# Designing a minibinder against a Micromonosporaceae cupin

The target is a cupin type-2 domain-containing protein from Micromonosporaceae, and the sequence here may be a single domain of it.

Target sequence: MRIMTYPVEQGRDITDFGSSGVKFCPLTRIGRGGVAVMHVAAGGEIGRHPATVDQLFVVVAGRGSVCGHDGVWEPIATGKAAFWAAGEEHTTRADEPLVAVVIEVSQETVANHPAS

The site is a largely hydrophobic face of β-strands with charged residues at its edges. The 75-residue starting binder lies against it using helices 1 and 3.

Starting binder sequence: SSEEEGLSPEERFRRKLEAMIEVLLEFLLELMKEGAFDSATDARIEREVRRYEEKKGQNAEELMQALQEIVRILR

The predicted pose of the binder on its target:
Amino acid sequence: MRIMTYPVEQGRDITDFGSSGVKFCPLTRIGRGGVAVMHVAAGGEIGRHPATVDQLFVVVAGRGSVCGHDGVWEPIATGKAAFWAAGEEHTTRADEPLVAVVIEVSQETVANHPAS
Amino acid sequence: SSEEEGLSPEERFRRKLEAMIEVLLEFLLELMKEGAFDSATDARIEREVRRYEEKKGQNAEELMQALQEIVRILR
């Protein structure tokens, strides 16, 4: 038996793009993508930057605001997710301590569709 | 627009969402094989895999419901 934990204290601090209060906990890379947990302290920010690949940002605790390419801020909270396409600039701000599951998938992985 | 694949913008997004859900499910299944969860969580993962397979190919709203249930396993 293995017990795996994803506590904030084990995460890597992220200061890129002017980010503050951000810890990143990579979980795994699975052939065609990756899963990570992101913690953003209350008042923290994941600074504006382009998505490297298609990204789904799923909030599992807390609340805040996000915006994408159009710069329009939208509220986000537990039970909601933001999708950002590869290359799309995006920003996240936390109002409360925010925890998100981040799923990243390359375009080649997405293009693995059954259609000929 | 980019309809050369024969897919509407909604269908293209749906396939992206399927890929993302499948990545998350593959991750959870690997953790389950490694013994990372208790038996109740293992049963929930197996149930959500079955529910996702029933919803695969459906609209994005159905897929988002599946994703939300799967993500709650990681809380």
């Amino acid at each position: 038996m293995r017990i795996m934990t994803y506590p904030v204290e084990q995460g890597r601090d992220i200061t890129d793009f002017g980010s503050s209060g951000v810890k990143f906990c990579p979980l795994t890379r699975i052939g065609r993508g990756g899963v990570a947990v992101m913690h953003v302290a209350a008042g923290g920010e994941i600074g504006r930057h382009p998505a490297t690949v298609d990204q789904l940002f799923v909030v599992v605790a807390g609340r805040g605001s996000v915006c994408g390419h159009d710069g329009v801020w939208e509220p986000i909270a537990t039970g909601k997710a933001a999708f950002w396409a590869a290359g799309e600039e995006h920003t996240t701000r936390a109002d409360e301590p925010l925890v998100a599951v981040v799923i990243e998938v390359s375009q080649e992985t997405v293009a693995n569709h059954p259609a000929s | 627009s980019s309809e050369e694949e024969g897919l509407s913008p909604e269908e293209r997004f749906r396939r992206k969402l399927e890929a993302m859900i499948e990545v998350l499910l593959e991750f959870l299944l690997e953790l389950m094989k490694e013994g990372a969860f208790d038996s109740a969580t293992d049963a929930r993962i197996e149930r959500e895999v079955r529910r996702y397979e029933e919803k695969k190919g459906q609209n994005a709203e159905e897929l988002m419901q599946a994703l939300q249930e799967i993500v709650r396993i990681l809380r």

None of these binders has been made or tested, so all structures and binding effects are predictions. Each design adds mutations to the running best and is compared with it. Mutation codes always refer to the binder.

## The helix 1 edge and the loops

The first design combines E26Y and E34V, and it ranks lower than the start. In helix 1, binder Glu26 lies against target Ile30 and forms a salt bridge with Arg32, whereas the uncharged tyrosine only grazes Ile30. Further along, Val34 reaches target Arg2, where the glutamate had no lasting contact. The pose also shifts, and the loss cannot be assigned to either mutation.

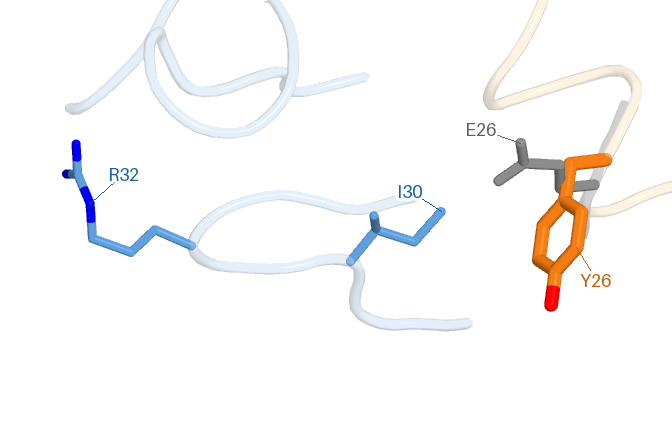
E26Y beside target Ile30 and Arg32, with the old side chain in gray, the new one in orange and target residues in blue. The close-ups each come from a single predicted structure, whose polar contacts are dashed; the text goes by what most predictions agree on, which may be fewer bonds.

K55A leaves predicted affinity about the same and is not kept. Neither lysine nor alanine at this binder loop position engages the target. The salt bridge from binder Glu26 to target Arg32 disappears in this model, which suggests that it is not essential by itself.

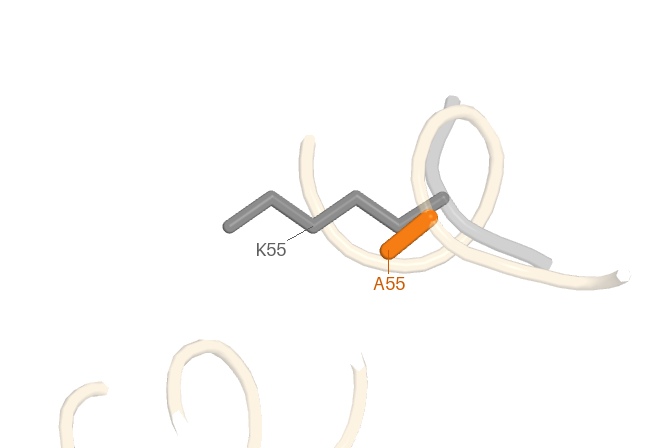
K55A, with no target residue near enough to be drawn.

## Helix 3 and the facing strands

With L67E, predicted affinity decreases sharply. Binder Leu67, in helix 3, lightly touches target Leu56 and Val58, but the glutamate variant yields no reliable pose. A likely reason is that a carboxylate beside these hydrophobic residues would lose water without gaining a charged partner.

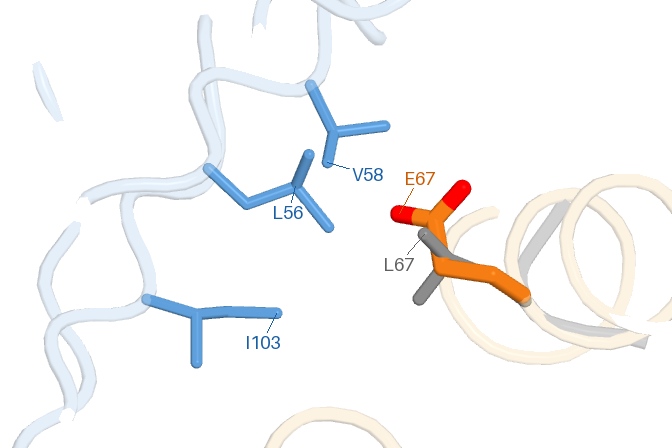
L67E laid onto the earlier design's pose, near target Leu56, Val58 and Ile103.

Q68F ranks higher and becomes the running best. Binder Gln68 makes a hydrogen bond to the backbone of target Gly79. Phenylalanine gives that up and rests across target Val58, Gly79, Lys80 and Ala81. Glycine and alanine leave room for a flat ring, and covering this patch appears to be worth more than the hydrogen bond.

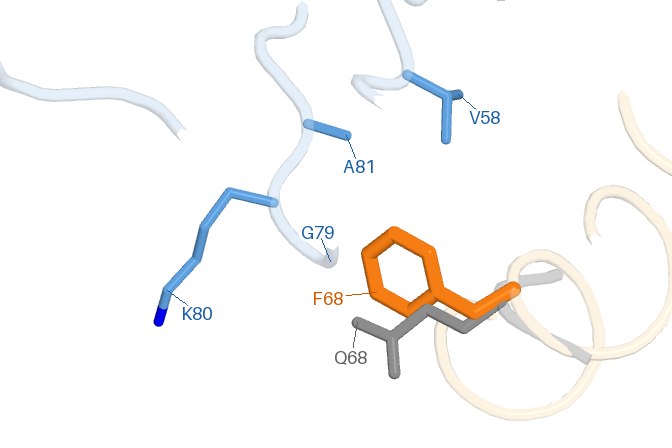
Q68F with target Val58, Gly79, Lys80 and Ala81.

## The central face under both helices

Predicted affinity increases with F27M and L67V together, and both are carried forward. In helix 1, binder Phe27 touches target Leu27, Thr28 and Ile30, while the more flexible methionine meets Thr28 and Val35. Binder Val67 keeps the leucine's hydrophobic contact with target Leu56.

Helix 1 also changes partners: its Val23 gains target Ile30 and Arg32, and its Glu22 trades a hydrogen bond to His113 for a salt bridge with Arg32. Binder Lys16 and Ala19 leave target Val110. Less bulk may let the helices settle better, though neither mutation can be credited alone.

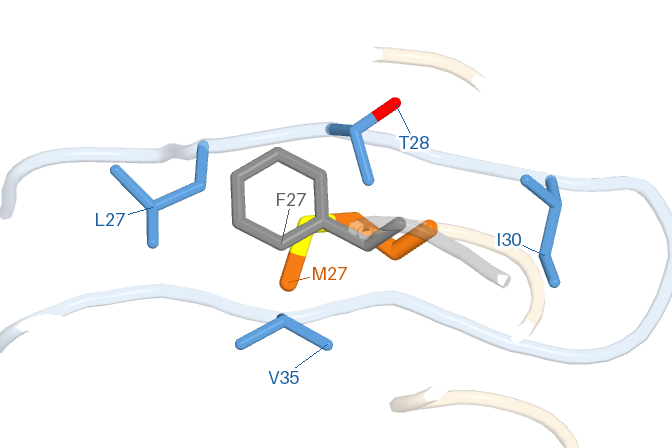
F27M with target Leu27, Thr28, Ile30 and Val35.

The M20L design ranks lower, so methionine stays. From helix 1, binder Met20 spans target Asp54, Gln55, Leu56, Phe83, Ile103 and Val105. Leucine keeps the hydrophobic partners and adds Glu104 but misses Asp54 and Gln55. Nearby, binder Val23 exchanges target Ile30 and Arg32 for Ile103, and binder Leu17 gains Leu56. The shorter, branched side chain may lack the reach for this broad pocket.

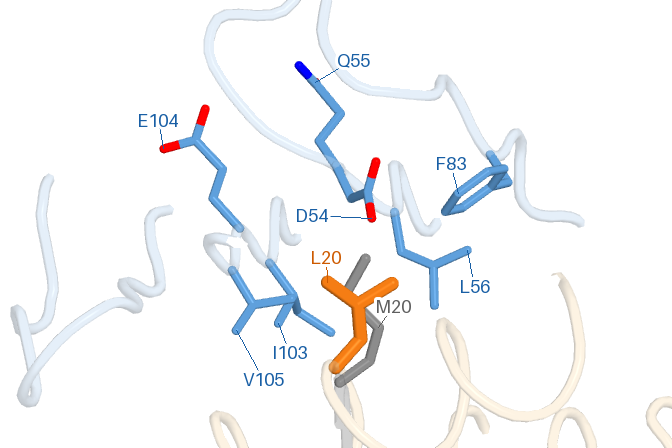
M20L among target Asp54, Gln55, Leu56, Phe83, Ile103, Glu104 and Val105.

Pairing A19Y with F37N decreases predicted affinity. Binder Ala19 in helix 1 touches target Val105, and tyrosine adds Arg32 and Gln107, with a hydrogen bond to the latter. In the loop, Asn37 brushes target Met1 and Ile3, where phenylalanine had no stable contact. However, binder Glu22 loses its salt bridge to target Arg32, and binder Val23 loses Ile30 and Arg32. The tyrosine may crowd out its neighbours, although F37N could also be responsible.

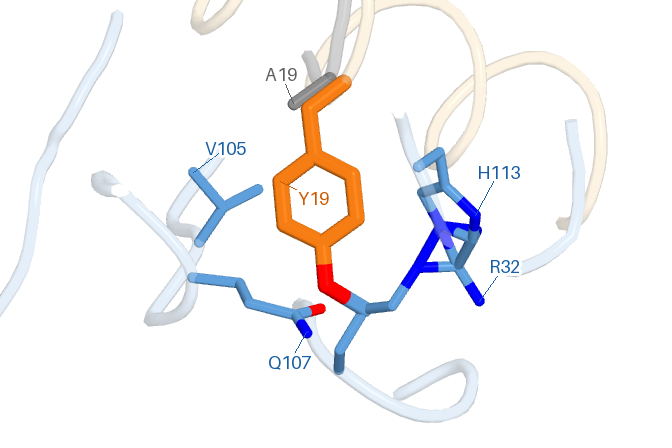
A19Y near target Arg32, Val105, Gln107 and His113.

M27V increases predicted affinity, giving a new running best. Valine at binder position 27 keeps the methionine's contacts with target Thr28 and Val35 and adds Ile30 and Gly34. Along helix 1, Val23, Glu30 and Leu31 gain target Ile103, Thr28 and Leu27, respectively. A compact side chain probably lets the helix sit closer to the strands. The gain comes despite binder Lys16 no longer packing against target Asp54, and binder Leu74 losing a backbone hydrogen bond to Tyr6.

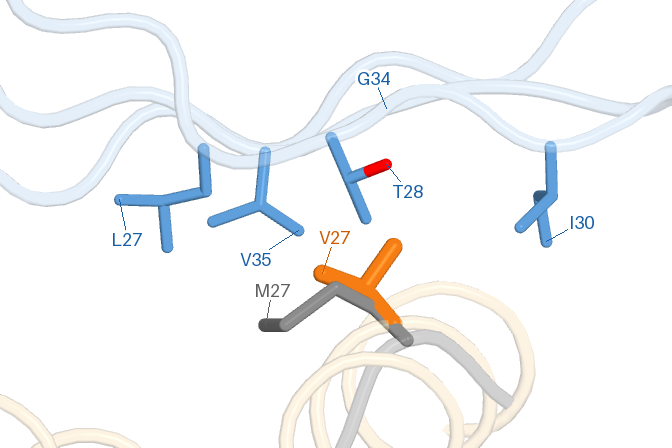
M27V with target Leu27, Thr28, Ile30, Gly34 and Val35.

M20F with L74M ranks about level, and neither is adopted. Phenylalanine at binder position 20 reaches all the methionine's partners, including target Asp54 and Gln55, which fits the idea that reach matters here. In helix 3, Met74 keeps target Val101 but gives up the leucine's contacts with Tyr6 and Leu27. Binder Leu31 also loses target Thr28. The mutations may both be neutral, or they may offset each other.

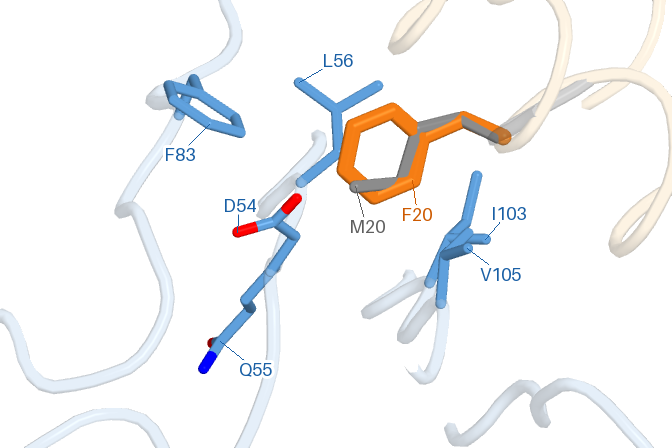
M20F among target Asp54, Gln55, Leu56, Phe83, Ile103 and Val105.

## The loop by the target's N-terminus

D38E makes no appreciable difference to predicted affinity. Binder Asp38 only skims target Arg2, and the longer glutamate makes no lasting contact despite its complementary charge. Binder Lys16 regains its packing against target Asp54, with no evident benefit.

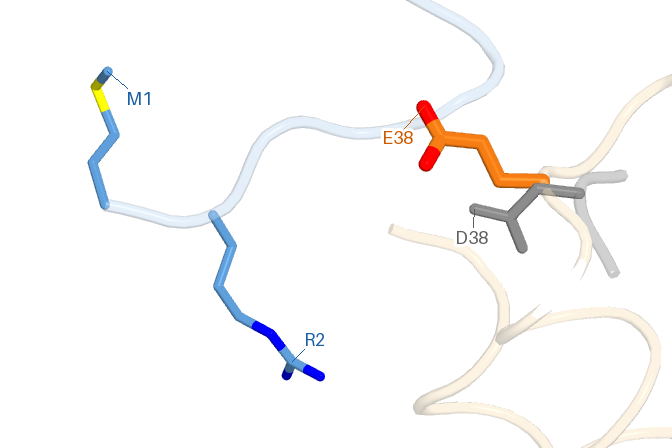
D38E near target Met1 and Arg2.

D38Q also ranks alongside the running best, which keeps its aspartate. Glutamine removes the charge and makes no stable contact, so the slight touch between binder Asp38 and target Arg2 seems to contribute little.

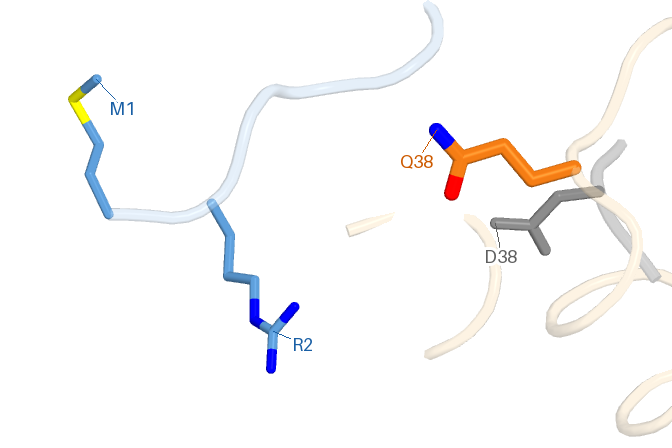
D38Q near target Met1 and Arg2.

## Helix 1 along the strands

Predicted affinity holds steady with E30R, which is not kept. Binder Glu30 rests on target Thr28, whereas arginine makes a hydrogen bond to the backbone of Arg29. Binder Leu31 loses Thr28 as well. The position appears to accept either charge, probably because it is partly exposed to water.

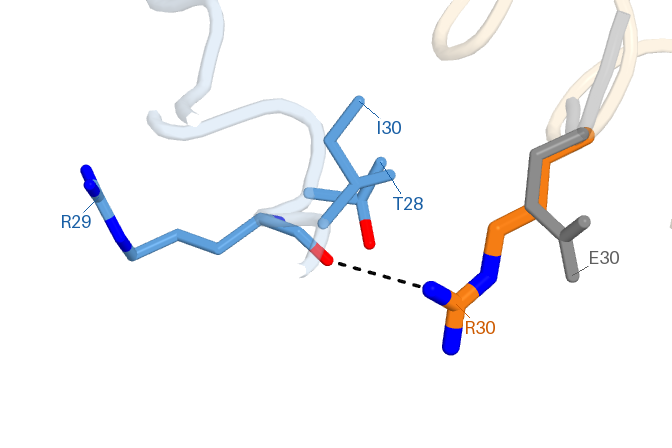
E30R beside target Thr28, Arg29 and Ile30.

The L24I design ranks about the same, so leucine stays. Both side chains at binder position 24 lie on target Val35 and Ile103, although binder Leu31 again loses Thr28. This greasy patch seems to accept either branching pattern at the same size.

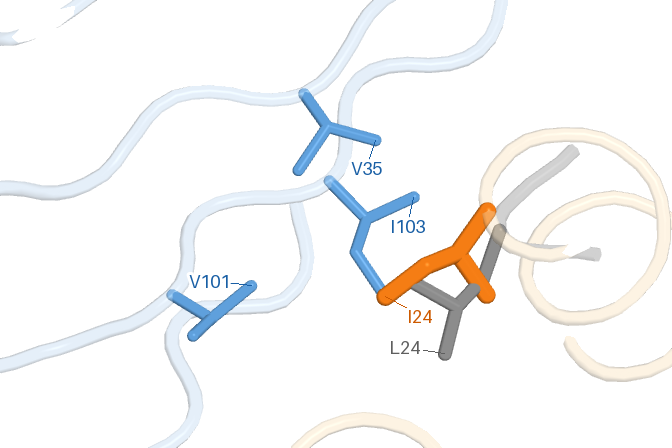
L24I with target Val35, Val101 and Ile103.

L24F with E26F brings a large decrease in predicted affinity. Binder Phe24 keeps target Val35 and Ile103 and adds Val101, but Phe26 loses both the glutamate's contact with Ile30 and its salt bridge to Arg32. The pose shifts: binder Lys16 leaves target Phe83, Ala19 moves from Val105 to Val110, and Glu22 loses its own bridge to Arg32. A ring at 24 may prop the helix up. Yet the earlier design with an aromatic residue at 26 also shifts and ranks lower, so either mutation could be the cause.

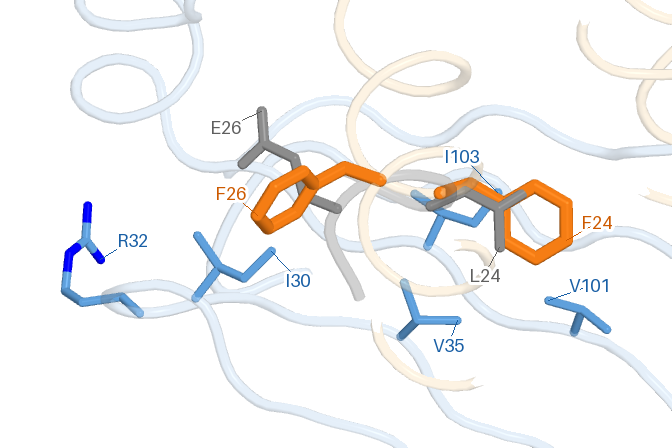
L24F and E26F near target Ile30, Arg32, Val35, Val101 and Ile103.

Combining V27I and A36V leaves the ranking essentially unchanged, and both are set aside. Binder Ile27 retains the valine's partners and adds target Leu27, while binder Val23 loses Ile103 and Glu30 loses Thr28. In the loop, binder Val36 grazes target Thr5 and Tyr6 in place of Arg2, Ile3 and Met4. An extra carbon at 27 seems to be tolerated, with contacts gained and lost roughly in balance.

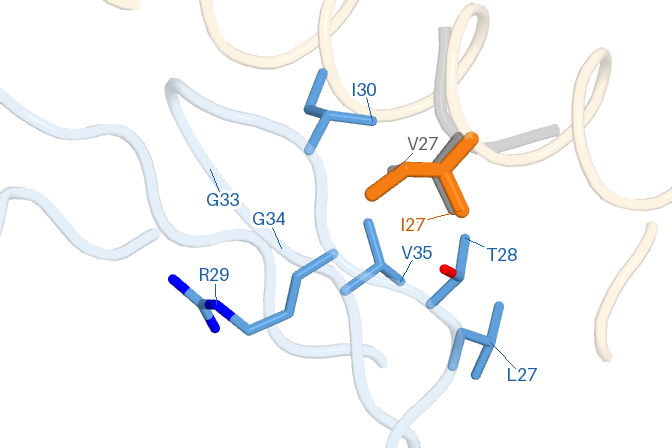
V27I with target Leu27, Thr28, Ile30, Gly34 and Val35.

## Helix 3, the central face and the adjoining loop

With F68Y, predicted affinity is about the same, and phenylalanine stays. The binder's ring still covers target Val58, Gly79 and Lys80. Tyrosine no longer packs against Ala81 but makes hydrogen bonds to the backbone of Gly79 and Ala81. These may only repay the cost of taking its hydroxyl out of water.

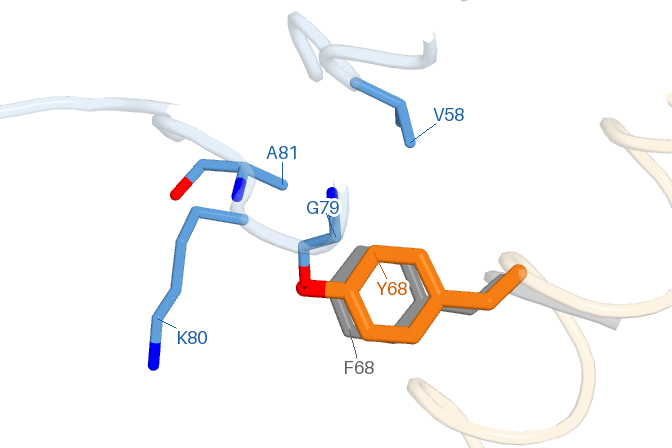
F68Y with target Val58, Gly79, Lys80 and Ala81.

The design carrying L24Q and L74V ranks far lower. Binder Gln24 keeps target Ile103 but loses Val35, placing a polar amide on a hydrophobic surface. Where binder Leu74 meets target Tyr6, Leu27 and Val101, the shorter valine only brushes Met4 and Tyr6. Binder Glu30 also loses target Thr28 and Val71 loses Val60, while Lys16 regains Asp54. Both mutations plausibly weaken the hydrophobic packing, in unknown shares.

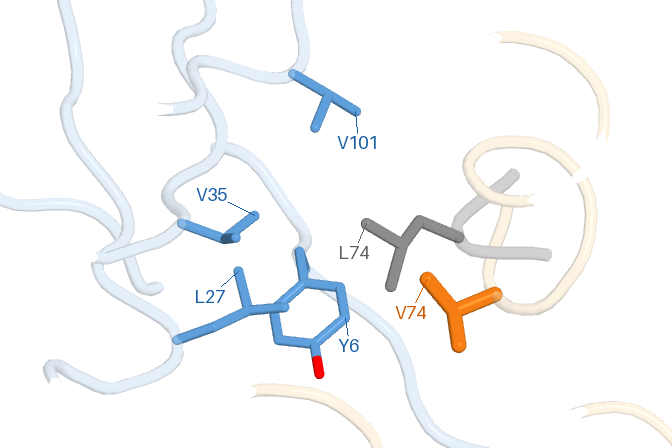
L74V near target Tyr6, Leu27, Val35 and Val101.

Predicted affinity decreases steeply when M20L is joined by F68A. Binder Leu20 again misses target Asp54 and picks up Glu104, though here it keeps Gln55. Binder Ala68 loses all the ring's contacts with target Val58, Gly79, Lys80 and Ala81. M20L alone gives a smaller loss in an earlier background, so removing the ring probably adds to the damage.

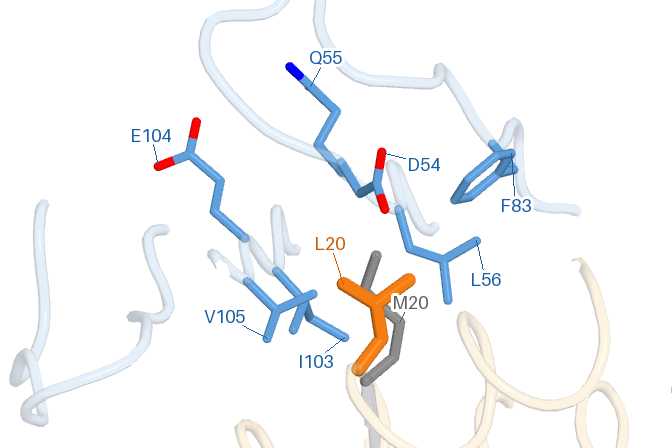
M20L among target Asp54, Gln55, Leu56, Phe83, Ile103, Glu104 and Val105.

D38S ranks on a par with the running best and is not kept. Binder Ser38 touches target Met1 in place of the aspartate's glancing contact with Arg2, and binder Val71 loses target Val58. As with glutamate and glutamine, the side chain at this loop position seems to matter little.

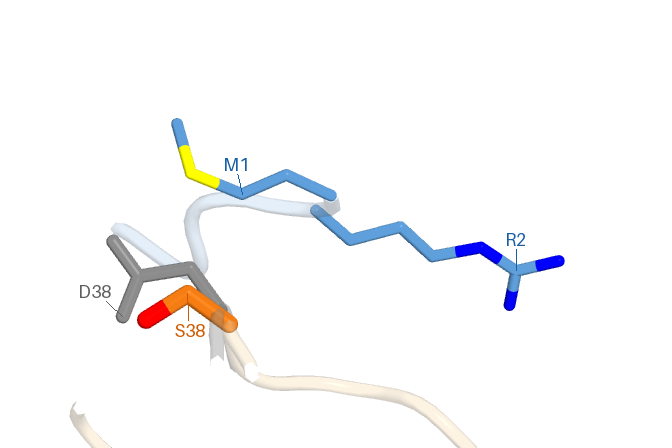
D38S near target Met1 and Arg2.

## What the target wants from a binder

The best design overall is the one reached with M27V. It differs from the start by F27V, L67V and Q68F, ranks far higher, and has a confidently predicted interface.

Final binder sequence: SSEEEGLSPEERFRRKLEAMIEVLLEVLLELMKEGAFDSATDARIEREVRRYEEKKGQNAEELMQAVFEIVRILR

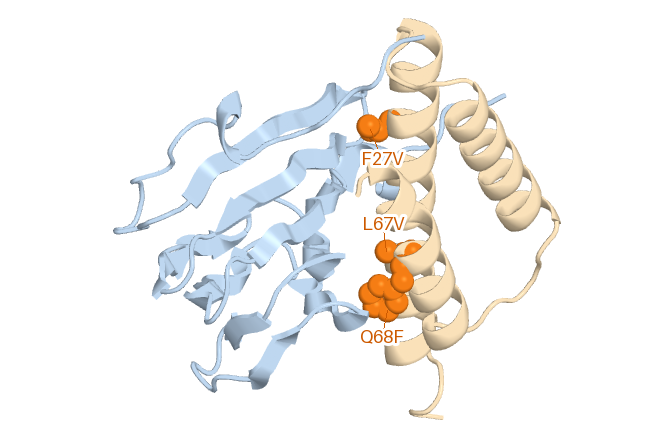
The final complex, with the target in pale blue, the binder in pale orange and side chains that differ from the start as orange spheres.

The predictions favor two helices that cover the target's strands with hydrophobic side chains of well-matched size. In helix 1, position 27 does best with a compact, branched residue, valine or probably isoleucine, against target Thr28, Ile30, Gly34 and Val35. Binder position 20 favors methionine, or possibly phenylalanine, over leucine to span the pocket around target Leu56, Phe83 and Ile103. Between them, binder Val23 and a leucine or isoleucine at 24 fill out the contact.

In helix 3, the predictions favor phenylalanine or tyrosine at 68, lying over target Val58 and Gly79 to Ala81. A nonpolar residue suits binder position 67, next to target Leu56. Binder Val71 and a leucine-sized residue at 74 extend the packing to target Val101.

At the edges, the best model pairs binder Lys16 with target Asp54, and binder Glu22 and Glu26 with target Arg32, though the value of each salt bridge is uncertain. The mutations tried at binder positions 30, 38 and 55 have little predicted effect.

The clearest thing to avoid is a negative charge at binder position 67. On weaker evidence, from paired mutations, the predictions also disfavor aromatic residues at 19 and 26, a bulky or polar residue at 24, and shortened side chains at 68 and 74.